# Design review: a nanobody against a Chitinophagaceae DUF3299 domain-containing protein

Target, the DUF3299 domain-containing protein: MNKFILLVSCLGVLQSFVLQNEVLPVSWDTLQDVPFREAFVKEIGGYMLFPNFTPALKKLDGKIVRIEGYVVPFDKTGAKIALSANSYAACFFCGKAGPASVMTINLKVPNTKYRTDQYRSFKGKLRLNEKDVNEFYYILEGAEQVKQ

Starting nanobody: EVQLVESGGGLVQAGDSLRLSCTASGRTSSIIFFAWFRQAPGKEREFVSVILSTGDPLDYADSVRGRFSISADSAKNTVYLQMNSLKPEDTAVYYCAVSTRFGGFSFDRRIGMDHWGQGTQVTVSS

Predicted structure:
């Protein structure tokens, strides 16, 4: 009787632990709801847009999230890709979409087979970047592709 | 550290074609994308086209869409701008530019371009 109760308790704890590690779905509507400021960057010799992250966005920092979008394989090594809220025709590199409409996907396993405008879902640890001029505002660390 | 050399400009008549080249040297592995800009006399430098360093065209300005095409030869670190059906309003100095970094930038404001070529003159007579 005590061994059966212990087994059921262990299964219950395991199920609770799995549920607590569930991946949070995040939308581009949430990520794009961010004000910007212009600031001069001496190292570049020009102005850049910086995000003023809201309290709602800051609560997502460091969380395991899932997000889907259009792939842009900008890195020749396959270590990272960009994920865009919009298809190629609304390209963020061309200034039509704002800088909050894109993120870096740092792949857990490098992959050079991605093609521009593939629609894919990824999970990983979300990191907010408000300071580094060499990165996007949003970065997904240790990322892996998941089913939509 | 990255050096860009444009070529292929010249004087042509309306309706003619030209092909511009931009060859990169130095630390070319850090290049994320190439862009073409142009500056007409008395006007601000404006965006023309952009291509990923992997060779995928990203976009064109509306004024050139359907007439201009951007392409790359990755083996030569060279990008091209094929300009067809040229108009007098295409008269400008054409600049090649690259970005080696990400960040909050916009092509409309030329924010984020790290390196620029010297420019090549294109003149389209009516």

The site centred on the target's Phe74, Tyr88, Phe93 and Phe136, aromatic residues bordered by Ile44, Lys76 and Thr116. All three of the nanobody's binding loops (CDR1, CDR2 and CDR3) reached this surface. Numbering is sequential along each chain, with no antibody scheme applied. All structures and changes in binding were computed, not measured.

## Variant 1: Phe102→Leu

In CDR3, Phe102 lay against the target's Phe74, Phe93 and Phe136. Leucine was predicted to improve binding greatly, and this became the working design. It kept target Phe74 and Phe136, exchanged Phe93 for Glu135 and formed a backbone hydrogen bond with Asn134. Binder Thr54 and Arg101 also gained contacts, suggesting that the smaller side chain let the loops settle closer.

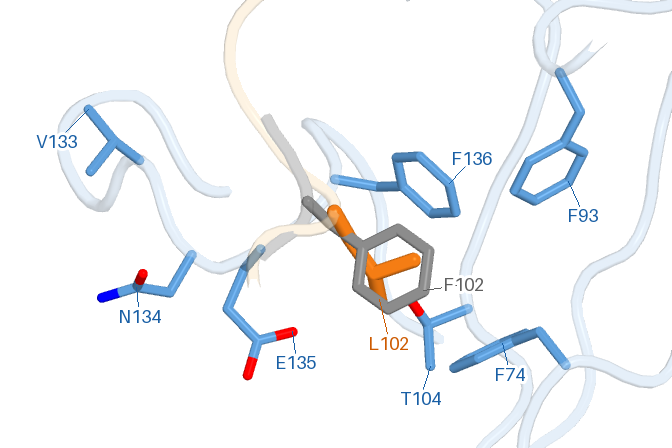
Phe102→Leu (old side chain gray, new orange) among target Phe74, Phe93, Asn134 and Phe136 (blue). In every panel, a dashed line is a polar contact in that particular model; the discussion ignores those that don't recur across predictions.

## Variant 2: Ser53→Glu

Ser53 in CDR2 only grazed target Phe74 and Lys76. Glutamate left predicted binding essentially unchanged and was not kept. It formed a salt bridge with target Lys76, while binder Leu102 lost its backbone hydrogen bond. The charge pair may only have repaid that loss and the cost of shedding water.

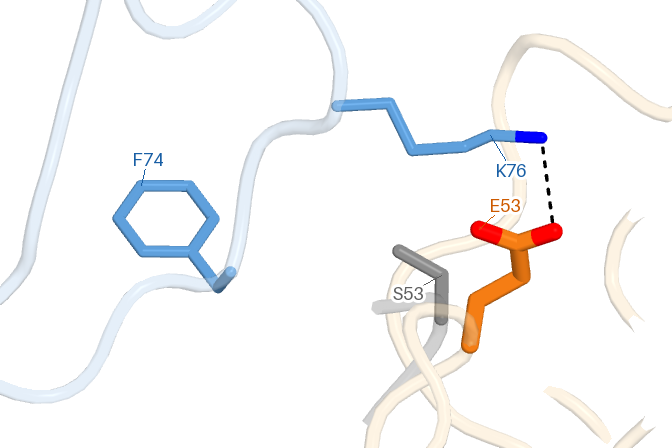
Ser53→Glu beside target Phe74 and Lys76.

## Variant 3: Pro57→Gly and Phe105→Glu

The backbone of Pro57 hydrogen-bonded to target Tyr88, while Phe105 touched target Leu49, Phe92 and Pro99. The variant was predicted to bind worse. The pose shifted; glycine kept the bond, but glutamate retained only Pro99. Lost hydrophobic burial or a looser CDR2 could have been responsible.

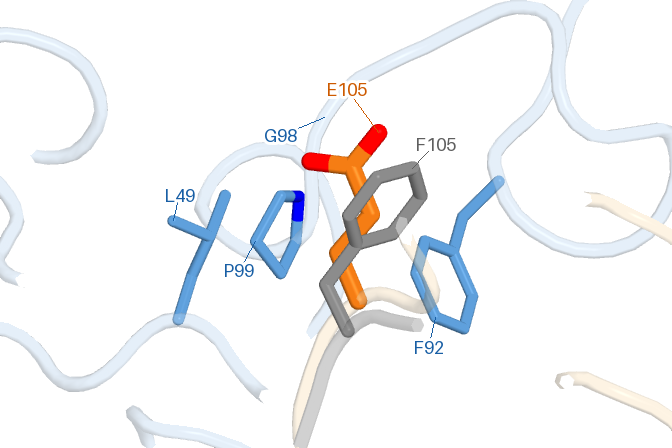
Phe105→Glu near target Leu49, Phe92 and Pro99.

## Variant 4: Arg101→Lys

Arg101 in CDR3 rested on target Ile44, Val133 and Asn134. Lysine brought a large predicted loss. It reached only Ile44, and binder Leu102 lost its backbone bond. Since the charge was preserved, arginine's length and flat guanidinium group probably mattered.

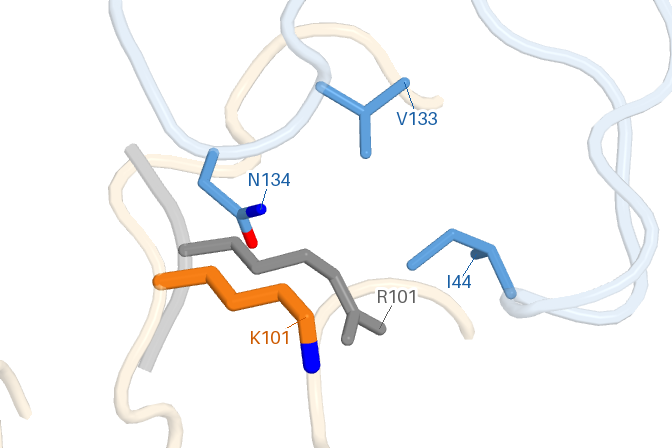
Arg101→Lys with target Ile44, Val133 and Asn134.

## Variant 5: Phe33→His, Ser53→Arg and Thr54→Pro

Phe33 in CDR1 touched target Phe93, and Ser53 skirted target Lys76. Thr54 covered target Phe74, Asp75 and Lys76 and hydrogen-bonded to the Pro73 backbone. By the model, this variant was far less likely to bind. It could not be placed reliably, so contacts offered no explanation.

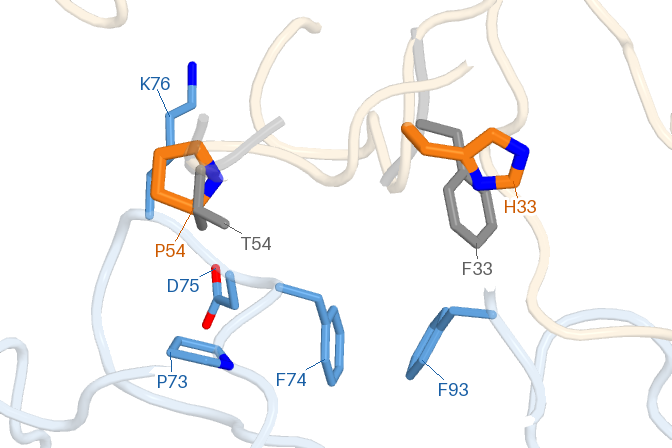
Thr54→Pro and Phe33→His, laid onto the earlier design's pose, with target Pro73 to Lys76 and Phe93.

## Variant 6: Thr54→Ser, Asp56→Asn and Phe105→Thr

Thr54 lay along target Pro73 to Lys76, Asp56 hydrogen-bonded to target Tyr88 and Thr116, and Phe105 met target Leu49, Phe92 and Pro99. The substitutions were expected to reduce affinity sharply. No dependable complex emerged. Trimming two side chains and removing a charge could each have contributed.

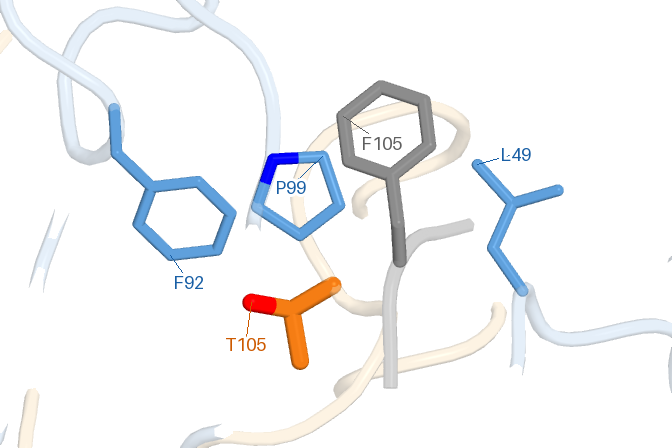
Phe105→Thr with target Leu49, Phe92 and Pro99.

## Variant 7: Ile32→Ser, Phe33→Ile and Leu52→Arg

Ile32 touched target Phe74, Phe33 touched target Phe93, and Leu52 spanned both. Together the substitutions were predicted to impair binding severely. The binding mode was uncertain, though a hydroxyl and a charge would plausibly make poor partners for these nonpolar rings.

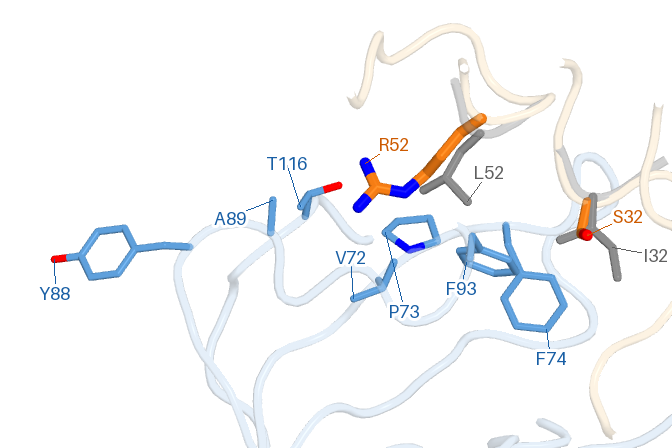
Leu52→Arg and Ile32→Ser around target Phe74, Tyr88 and Phe93.

## Variant 8: Leu52→Val

Leu52 in CDR2 bridged target Phe74 and Phe93. With valine, the nanobody was predicted to bind worse. Only the Phe74 contact survived, so valine, one carbon smaller, was probably too short for this space.

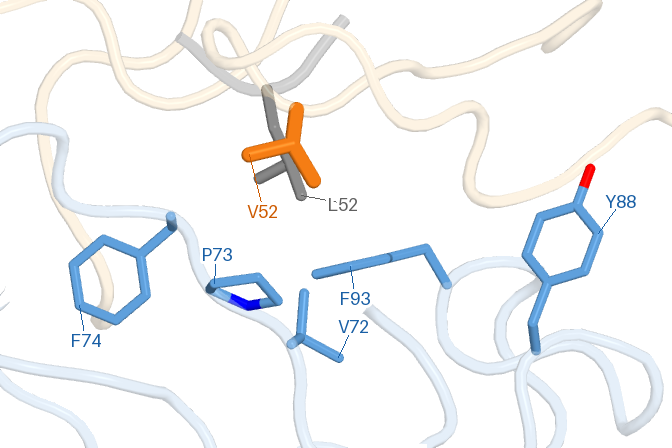
Leu52→Val near target Phe74, Tyr88 and Phe93.

## Variant 9: Leu58→Ile, Thr100→Ser and Ile111→Ser

Leu58 in CDR2 contacted target Tyr88 and Phe93. In CDR3, Thr100 had no lasting contact and Ile111 met target Gly46. The combination gave a predicted gain and became the working design. Ile58 kept only Phe93, Ser100 stayed off the target and Ser111 brushed target Ile44. Binder Arg101 and Leu102 also lost interactions, so the contacts did not explain the gain.

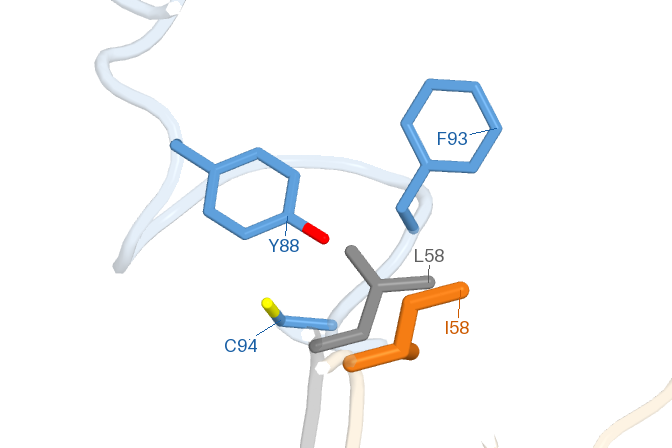
Leu58→Ile beside target Tyr88, Phe93 and Cys94.

## Variant 10: Gly103→Ala and Gly112→Asp

In CDR3, Gly103 lightly contacted target Met48 and Val133 to Glu135, while Gly112 had no regular partner. Expected affinity stayed about level, and neither substitution was retained. Ala103 remained marginal and Asp112 stayed clear of the target, which may be why both were tolerated.

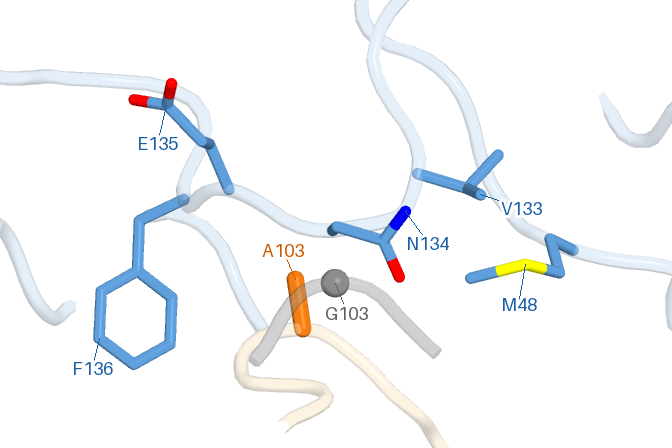
Gly103→Ala near target Met48, Val133 and Asn134.

## Variant 11: Asp56→Leu and Gly112→Asp

Asp56 in CDR2 both touched and hydrogen-bonded to target Tyr88 and Thr116; Gly112 lay outside the interface. The variant was predicted to bind much worse. Leu56 kept both neighbours but neither bond, and Asp112 grazed target Met48. Because variant 10 had tolerated Asp112, losing aspartate's polar interactions at position 56 was the likelier cause.

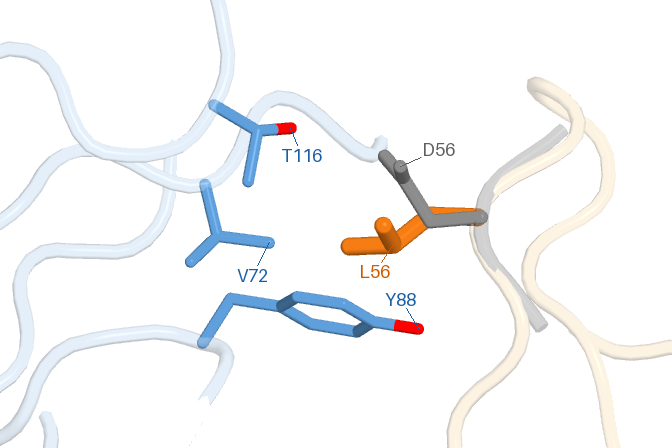
Asp56→Leu with target Val72, Tyr88 and Thr116.

## Variant 12: Leu102→Pro and Ser106→Asn

In the working design, Leu102 sat among target Phe74, Phe93 and Phe136, and Ser106 had no consistent contact. The pair was predicted to impair binding. Pro102 traded target Phe93 for Asn134 and Glu135, while Asn106 reached target Phe92. Proline may have constrained CDR3 unfavourably, although its effect was not isolated.

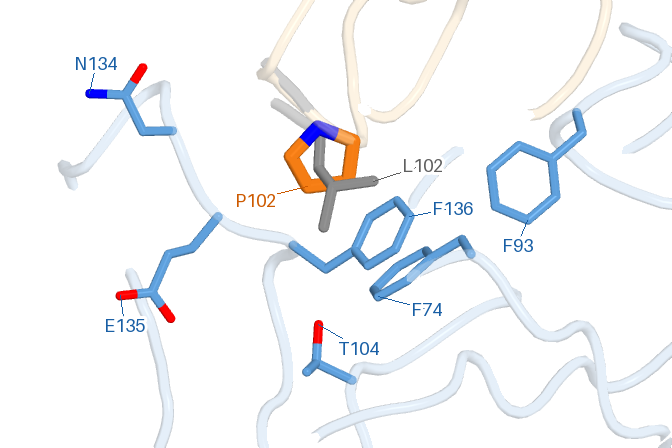
Leu102→Pro among target Phe74, Phe93, Asn134 and Phe136.

## Variant 13: Thr54→Ile and Asp114→Gln

Thr54 ran along target Pro73 to Lys76, hydrogen-bonding to the Pro73 backbone, while Asp114 in CDR3 made no stable contact. These substitutions were expected to enhance affinity, and both entered the working design. Ile54 covered the same stretch without the bond, Gln114 stayed off the target, and the binder's framework Ser74 reached target Lys76. Extra nonpolar surface at position 54 may have helped, as may removing the charge at 114.

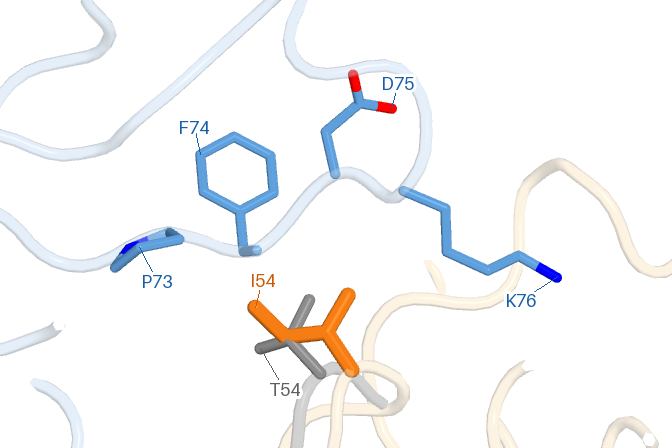
Thr54→Ile with target Pro73, Phe74, Asp75 and Lys76.

## Variant 14: Leu52→Phe, Pro57→His and Asp59→Trp

Leu52 now leaned on target Tyr88, to which the Pro57 backbone also bonded, and Asp59 brushed target Cys94. The model made this variant much less likely to bind. Phe52 met target Phe93, His57 met target Val72, Pro73, Tyr88 and Phe93, and Trp59 met Cys94. However, binder Phe33 lost Phe93 and binder Asp56 lost Tyr88, suggesting that the added bulk displaced more useful interactions.

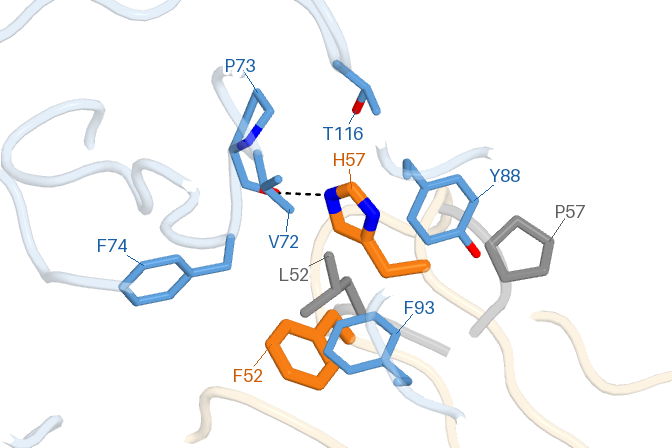
Pro57→His and Leu52→Phe near target Val72, Pro73, Tyr88 and Phe93.

## Variant 15: Ile58→Met

Ile58 rested against target Phe93 and Cys94. Methionine made little difference to predicted binding and was not adopted. It held Phe93 but lost Cys94, suggesting that this position accepted some variety in hydrophobic shape.

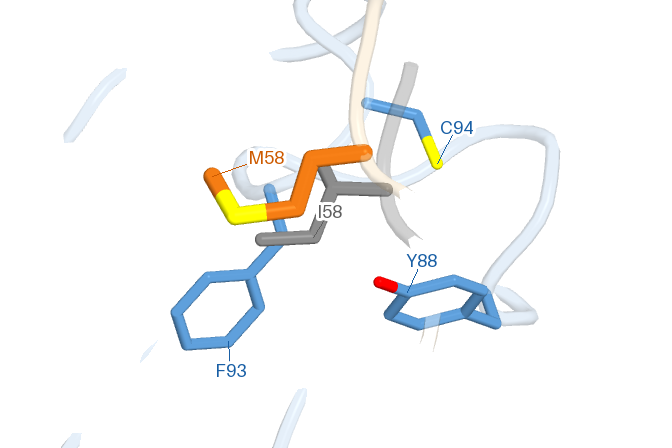
Ile58→Met beside target Tyr88, Phe93 and Cys94.

## Variant 16: Arg101→Asn, Ser106→Asp and Phe107→Pro

Arg101 touched target Ile44 and hydrogen-bonded to the Glu43 backbone. Ser106 met target Phe92, and Phe107 covered target Leu49 and Pro99. The result was a large predicted loss, with no trustworthy placement to interpret. Replacing Arg101 may have hurt as in variant 4, but either accompanying substitution could also have disrupted CDR3.

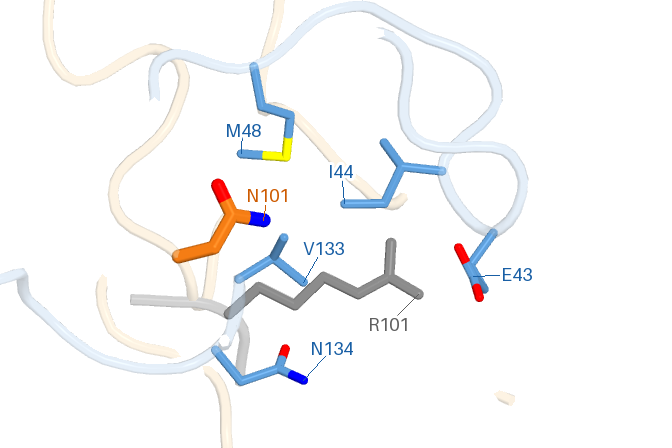
Arg101→Asn with target Glu43, Ile44, Val133 and Asn134.

## Variant 17: Leu102→Phe, Phe107→Leu and Ser111→Leu

Leu102 contacted target Phe74 and Phe136 and shared a backbone bond with Asn134. Phe107 lay on target Leu49 and Pro99, and Ser111 skimmed target Ile44 and Gly45. The set was expected to reduce affinity. Phe102 added target Ala82 and Phe93 but lost the bond, Leu107 disengaged, and Leu111 met target Ile44 and Gly46. Variant 1 pointed to Phe102 as one likely cause; losing the ring at 107 was another.

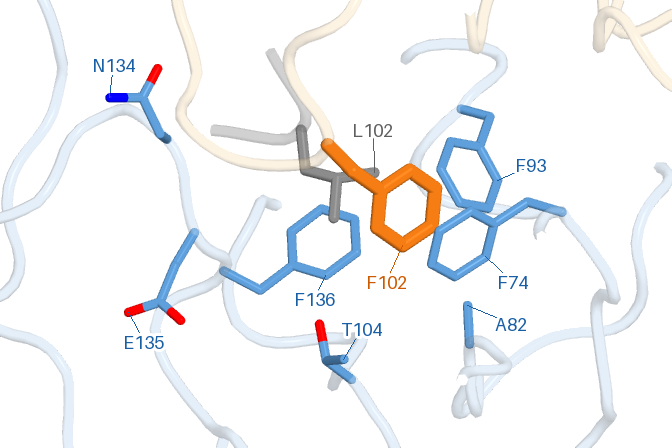
Leu102→Phe among target Phe74, Ala82, Phe93 and Phe136.

## The final design

Variant 13 was the best overall and was predicted to bind far better than the starting nanobody, with a confidently modelled interface. It carried Thr54→Ile, Leu58→Ile, Thr100→Ser, Phe102→Leu, Ile111→Ser and Asp114→Gln.

Final nanobody: EVQLVESGGGLVQAGDSLRLSCTASGRTSSIIFFAWFRQAPGKEREFVSVILSIGDPIDYADSVRGRFSISADSAKNTVYLQMNSLKPEDTAVYYCAVSSRLGGFSFDRRSGMQHWGQGTQVTVSS

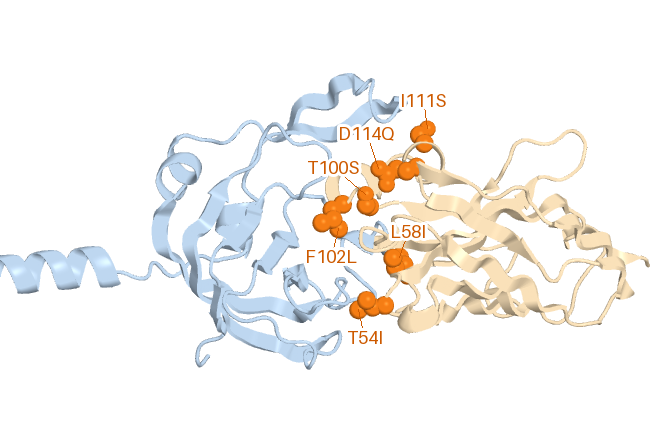
The final complex, with the target pale blue, the binder pale orange and side chains that differ from the start as orange spheres.

## What this target wants from a binder

The predictions favoured well-sized hydrophobic side chains over the target's aromatic patch. Binder Ile32, Ile54 and Leu102 covered target Phe74, binder Phe33, Ile58 and Phe105 covered target Phe93, and binder Leu52 met target Tyr88. Single substitutions supported leucine over phenylalanine at 102 and over valine at 52, while 58 accepted isoleucine or methionine. Support for Ile54 and for the rings at 33, 105 and 107 came only from combined substitutions.

Around that core, the predictions favoured aspartate at binder position 56, hydrogen-bonded to target Tyr88 and Thr116, and arginine at 101, beside target Glu43 and Ile44. Even lysine was a poor replacement for that arginine.

Combinations that put polar or charged residues in the hydrophobic positions, introduced prolines into the loops or crowded CDR2 with rings were all predicted to bind worse. Added contacts, including a salt bridge to target Lys76, were no guarantee of a predicted gain.